Changing a minibinder's grip on a DUF732 protein

The surface covered by the binder was a patch of helices and adjoining loops on a DUF732 domain-containing protein from Actinomycetes, mixing charged, polar and hydrophobic side chains. Every structure and binding outcome here was computed, not measured.

Target: MTAYRHIRSSVIPAAALLIAAAPMSRADPIDFYHDVTAIGVTSSDGEEGVIDIGKAICYALEHGRTPEQVARQLFYNSAVSNKNNGISLEQARQEVTFAVNDMCPP

Starting binder, 84 residues: DAEAAVEELKKYLTKESLKNYAKILKKHGDELGFSPSFVKKFVKLVKKIDEDDDDDTISKALMFLIEGNPGLSPNGVVKLFKPV

Predicted complex (target, then binder):
């Protein structure tokens, strides 16, 4: 009872369907900046500062750090660099996830 | 280079910041990937900062932190300490 069975009687270019399924590489620093600022994480150096943090995250992961180790370093480092508070551990974990999704090479 | 990173970190980190970071590493250093021997030496250097009123002792503690940080370049250490 679905439109699925009628698809076979229609001309669908299989190549166009396969091309539409092809993923695009997402190493885009602007997407990282938007994702991070949406959860309330900023930098005193603005957009460039946020992107620099993302690069440092990717470097750390490439050099044997685990995502949790990097998140905890972001969390604890922010706590000593800021008067009232830094970021939360949850924000730090999200920041690492955004870096993996938006900035880090495969 | 490590010397440039020390000078940059001094813009964000005070003696009090380093004392607080030493307390964090005593409790949580393994979570960050630091060895117990690294943490012990860093704590000792920070204690000297508290006893000495000397910028060279601060620089030594920061250099030790930068050079021993697992998986980060000196510039990466600076970036992870920048204020938010």

Each mutant was built on and compared with the template, the best design so far. All replacements were in the binder.

Y21F changed a helix 2 tyrosine that hydrogen-bonded to target N77 and packed against N77 and V80. Swapping in Y21F was predicted to leave a weaker binder. Phenylalanine kept only the V80 contact, suggesting that the hydroxyl mattered beside the polar N77.

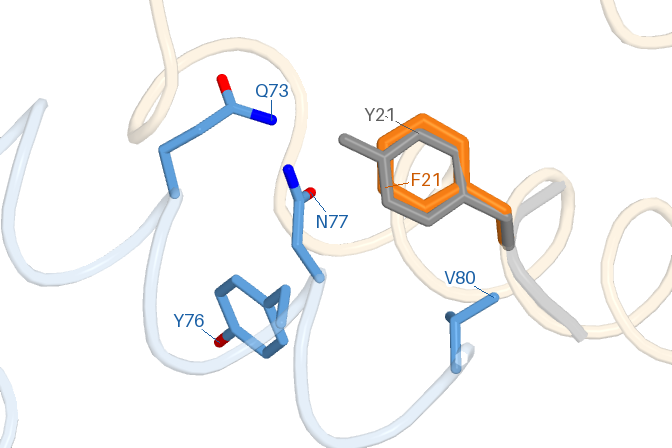
Y21F with target Q73, Y76, N77 and V80, showing the old side chain in gray, the new in orange and target residues in blue. Each close-up shows one of several predicted models, with close polar atoms joined by dashes; the text counts only contacts that most of the models share.

P70G replaced a loop proline whose backbone hydrogen-bonded to target R65. For this mutant, predicted association was disfavored relative to the template. Glycine hardly reached R65, perhaps because the loop had become more flexible.

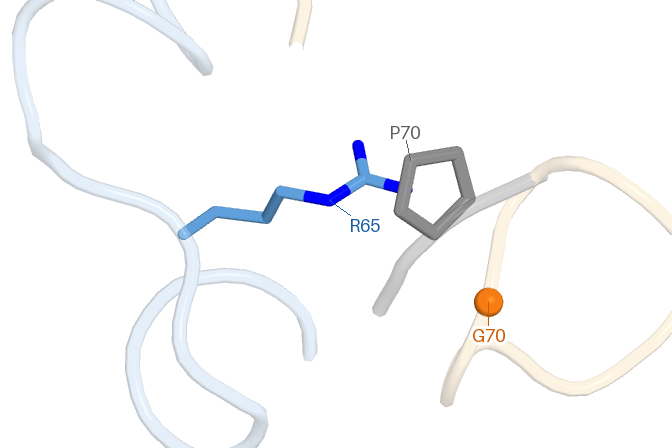
P70G with target R65.

F34L altered a loop residue that only grazed target Q73. Modelled in complex, the mutant seemed a weaker binder. Leucine made no lasting target contact, but so small a loss did not readily explain the result.

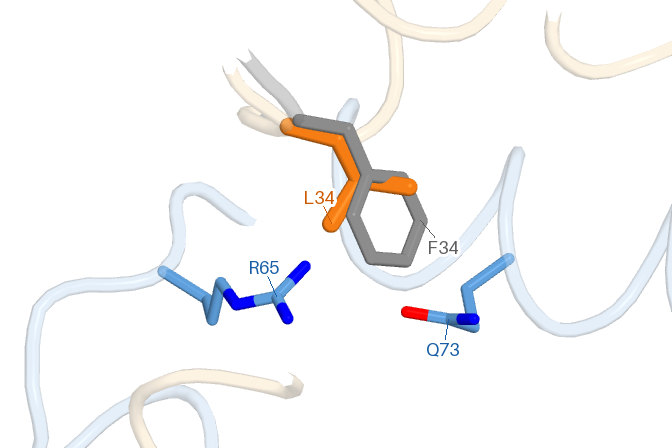
F34L with target R65 and Q73.

L32W enlarged a helix 2 leucine that lay against target R72, Q73 and Y76, its backbone bonded to R65. On this prediction, L32W would make binding weaker. Tryptophan kept all these contacts and added target Q69, so the contacts left the decline unexplained.

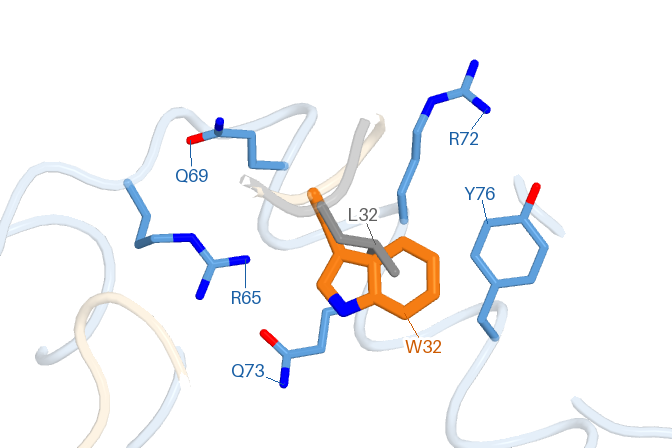
L32W with target R65, Q69, R72, Q73 and Y76.

N75E+K79N changed helix 5, where N75 had no persistent target contact and K79 formed a salt bridge with target D52. In the computational screen, the pair was predicted to weaken binding. E75 stayed unengaged, while N79 touched D52 without the bridge. Shifting the charge toward negative near an aspartate may have hurt, though neither replacement was tested alone.

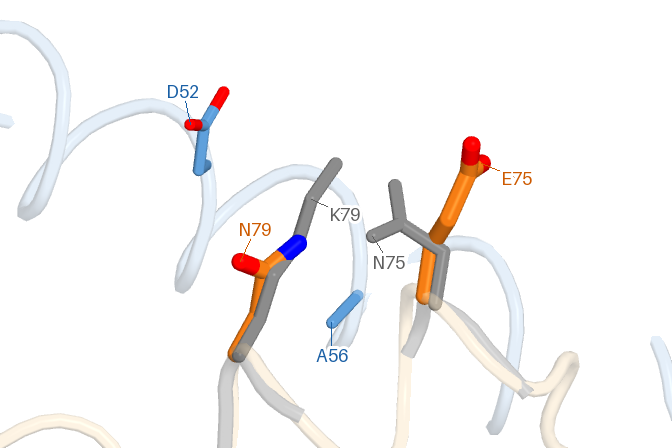
N75E+K79N with target D52 and A56.

L13P affected a loop leucine that brushed target V80 and S81. Introducing it was predicted to leave a much weaker binder. Proline lost steady contact, and binder S17 and Y21 lost their hydrogen bonds to the target. Its constrained backbone may have displaced neighboring helix 2.

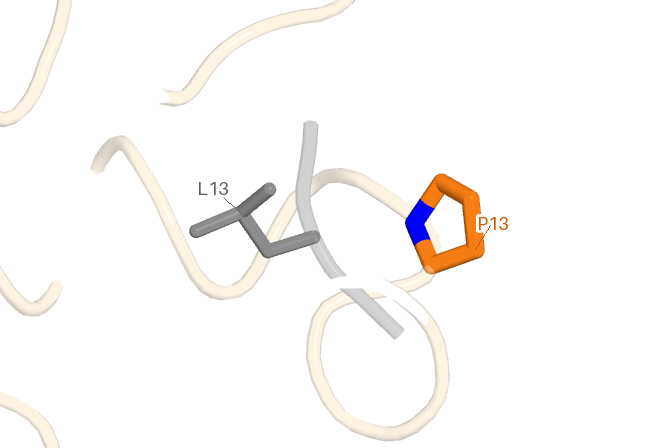
L13P, with the old binder laid onto the new pose and no target residue near enough to draw.

S73P+V84N changed a loop serine resting on target Y59 and the terminal valine, which packed against target T42, G86 and I87 and made a backbone hydrogen bond to N82. Predicted association was favored over the template, and this mutant took its place. P73 stayed on Y59, binder N84 kept the backbone bond and leaned on N82, and binder L72 and L80 reached target A60 and A56, respectively. The K79 bridge to D52 disappeared, showing it was dispensable here. A stiffer loop or a more polar terminus could have helped, but their effects were not separated.

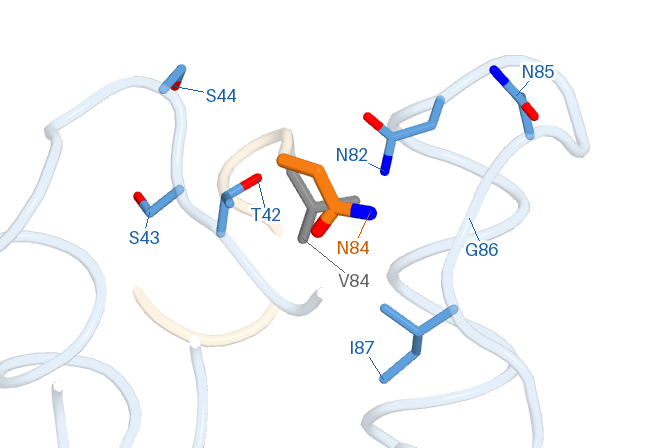
V84N with target T42, S43, S44, N82, G86 and I87.

L80V shortened a helix 5 leucine that packed against target A56 and Q73. The modelled mutant appeared to bind far more weakly. The pose shifted, placing valine against target N77, S78 and S81. Leucine's longer reach probably helped seat the helix.

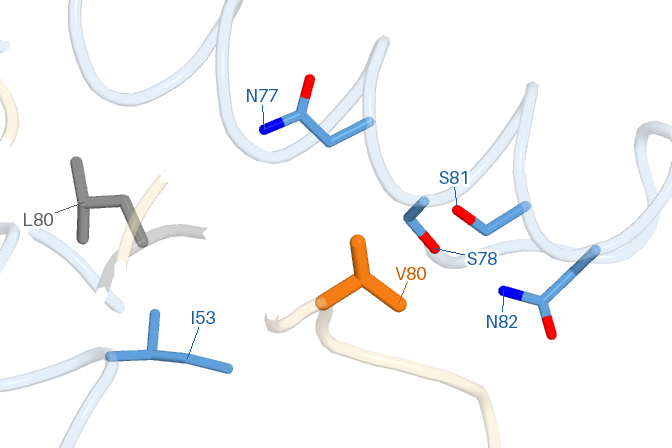
L80V with target I53, N77, S78, S81 and N82, the old binder laid onto the new pose.

I24M replaced a helix 2 isoleucine lying against target Y76. By prediction, it would make binding much weaker. Methionine still touched Y76, but the binder moved, and its E31 no longer packed on target R72. A longer, unbranched side chain may have fitted poorly.

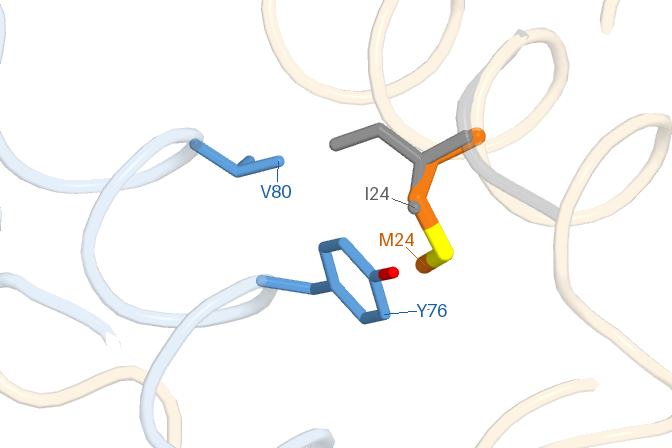
I24M with target Y76 and V80.

P83V changed a tail proline whose backbone hydrogen-bonded to target S44. The screen predicted stronger binding, and the mutant became the template, retaining S73P+V84N. Valine packed against target I53 and I87, with backbone hydrogen bonds to S78 and N82, while binder Y12 engaged S44. Removing proline's ring probably let the tail settle with a hydrophobic side chain against the isoleucines.

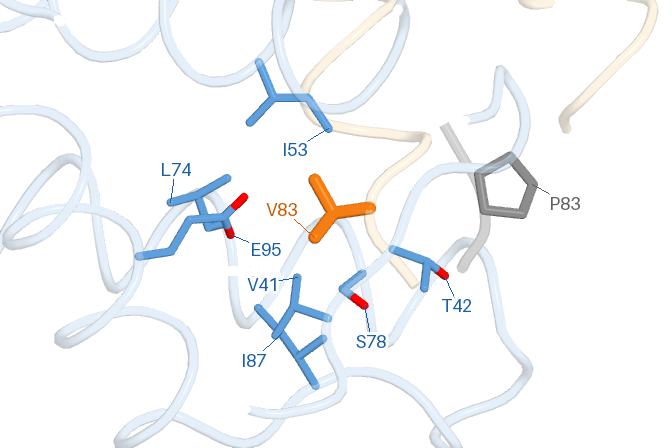
P83V with target T42, I53, L74, S78 and I87, the old binder laid onto the new pose.

F81W enlarged a helix 5 phenylalanine that rested on target N77, its backbone bonded to S81. This swap was expected to leave a far weaker binder. The pose changed, tryptophan moved to target T42, S43, S44 and N82, and binder Y12 lost S44. The larger ring may not have fitted the original site.

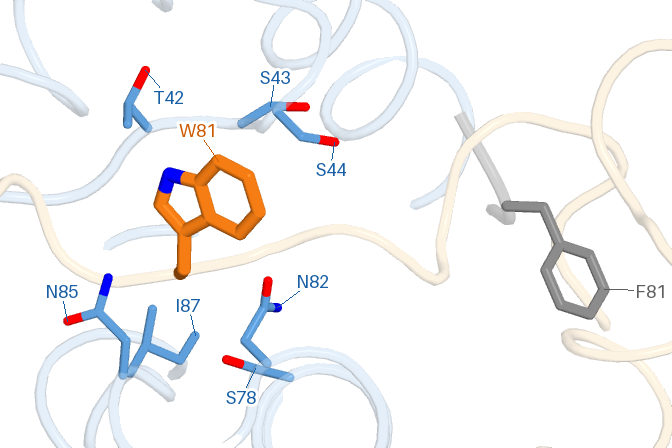
F81W with target T42, S43, S44 and N82, the old binder laid onto the new pose.

I24V trimmed the isoleucine against target Y76. Predicted association was on par with the template, which was kept. Valine preserved the Y76 contact. Together with I24M, this suggested that compact, branched side chains suited the position.

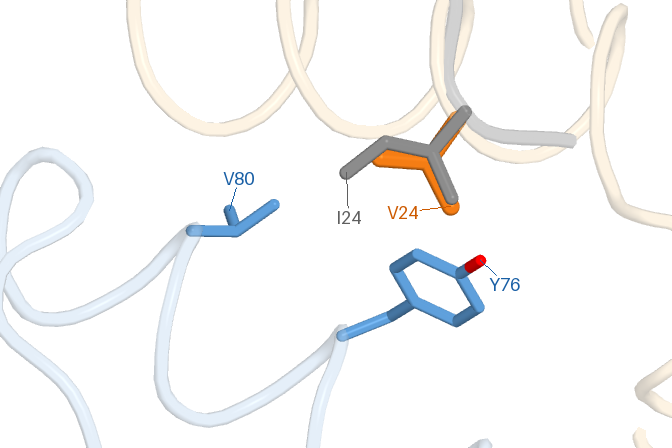
I24V with target Y76 and V80.

N69F+P70V replaced loop neighbors that hydrogen-bonded to target Q73 and, through the backbone, R65, respectively. In the modelled complex, the mutant seemed a weaker binder. V70 kept the R65 bond, but F69 merely packed on Q73. The lost polar bond or a loosened loop could have been responsible.

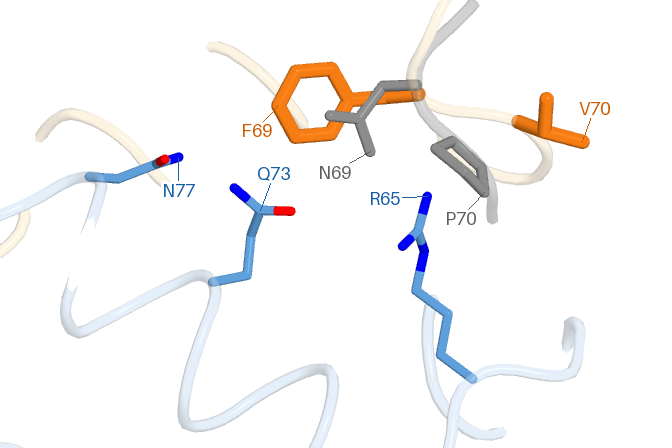
N69F+P70V with target R65, Q73 and N77.

E31K+P73L changed the helix 2 glutamate salt-bridged to target R72 and the loop proline on target Y59. On this prediction, the pair would make binding far weaker. K31 put a positive charge beside R72, while L73 left Y59 and only skimmed target Q73 and N77. Both repulsion and lost packing plausibly contributed.

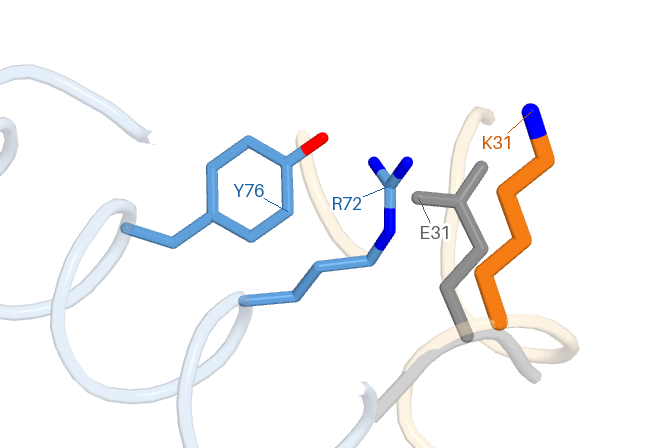
E31K with target R72 and Y76.

L72Y+N84Y replaced a loop leucine against target A56 and A60 and the terminal asparagine, by then hydrogen-bonded to target T42, S44 and N82. The screen predicted weakened binding. Y72 left A56 and lay against A60, R65 and Q73. Y84 kept the T42 backbone bond but traded the others for packing on T42, S43 and S44. Either ring may have been too bulky.

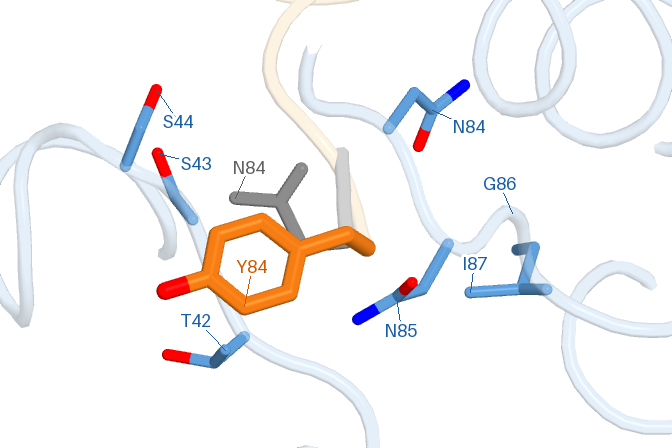
N84Y with target T42, S43, S44, G86 and I87.

L13N+E31L changed the leucine now resting on target S81 and the glutamate paired with target R72. Swapping in both was predicted to leave a weaker binder. N13 made a backbone hydrogen bond to target N82, and L31 touched R72 without a salt bridge. Binder K79 also lost its bridges to target D45 and D52, present in this template. Lost charge pairing was a likely cause, though the replacements were not isolated.

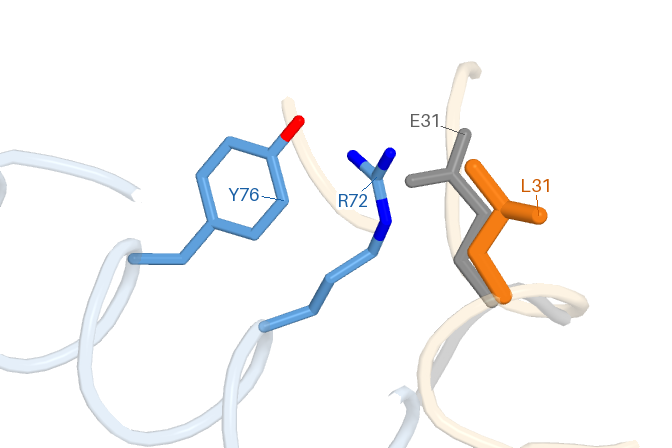
E31L with target R72 and Y76.

The best design carried S73P+P83V+V84N. It was predicted to bind far better than the start, with a confidently modelled interface.

Final binder: DAEAAVEELKKYLTKESLKNYAKILKKHGDELGFSPSFVKKFVKLVKKIDEDDDDDTISKALMFLIEGNPGLPPNGVVKLFKVN

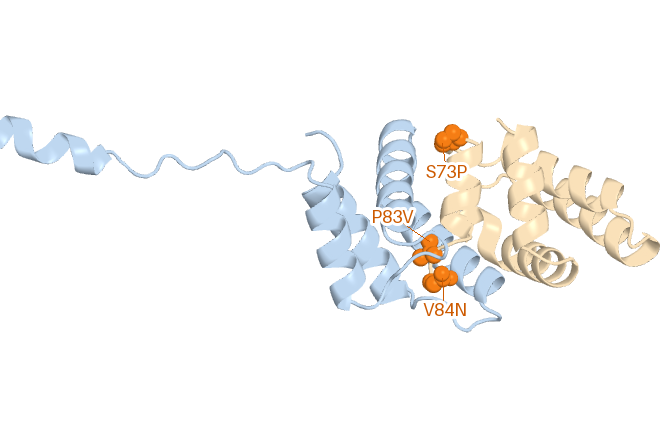
The final complex, with the target pale blue, the binder pale orange and side chains differing from the start as orange spheres.

Against this target, the predictions favored a helix 2 with tyrosine at binder position 21 for target N77, isoleucine or valine at 24 for Y76, and leucine at 32 against R72, Q73 and Y76. In helix 5 they favored leucine at 80 and phenylalanine at 81. The clearest isolated gain came from valine at 83, against target I53 and I87.

Support was less direct, coming from paired replacements, for glutamate at binder position 31 facing target R72, asparagine at 69 for Q73, leucine at 72 over A56 and A60, proline at 73 on Y59, lysine at 79 near D45 and D52, and asparagine at 84 among T42, S44 and N82.

The predictions disfavored proline at binder position 13, methionine at 24, tryptophan at 32 or 81, leucine at 34, glycine at 70, valine at 80 and, probably, positive charge facing target R72. They rewarded side chains of fitting size and polarity, while extra bulk did not help even when it added contacts.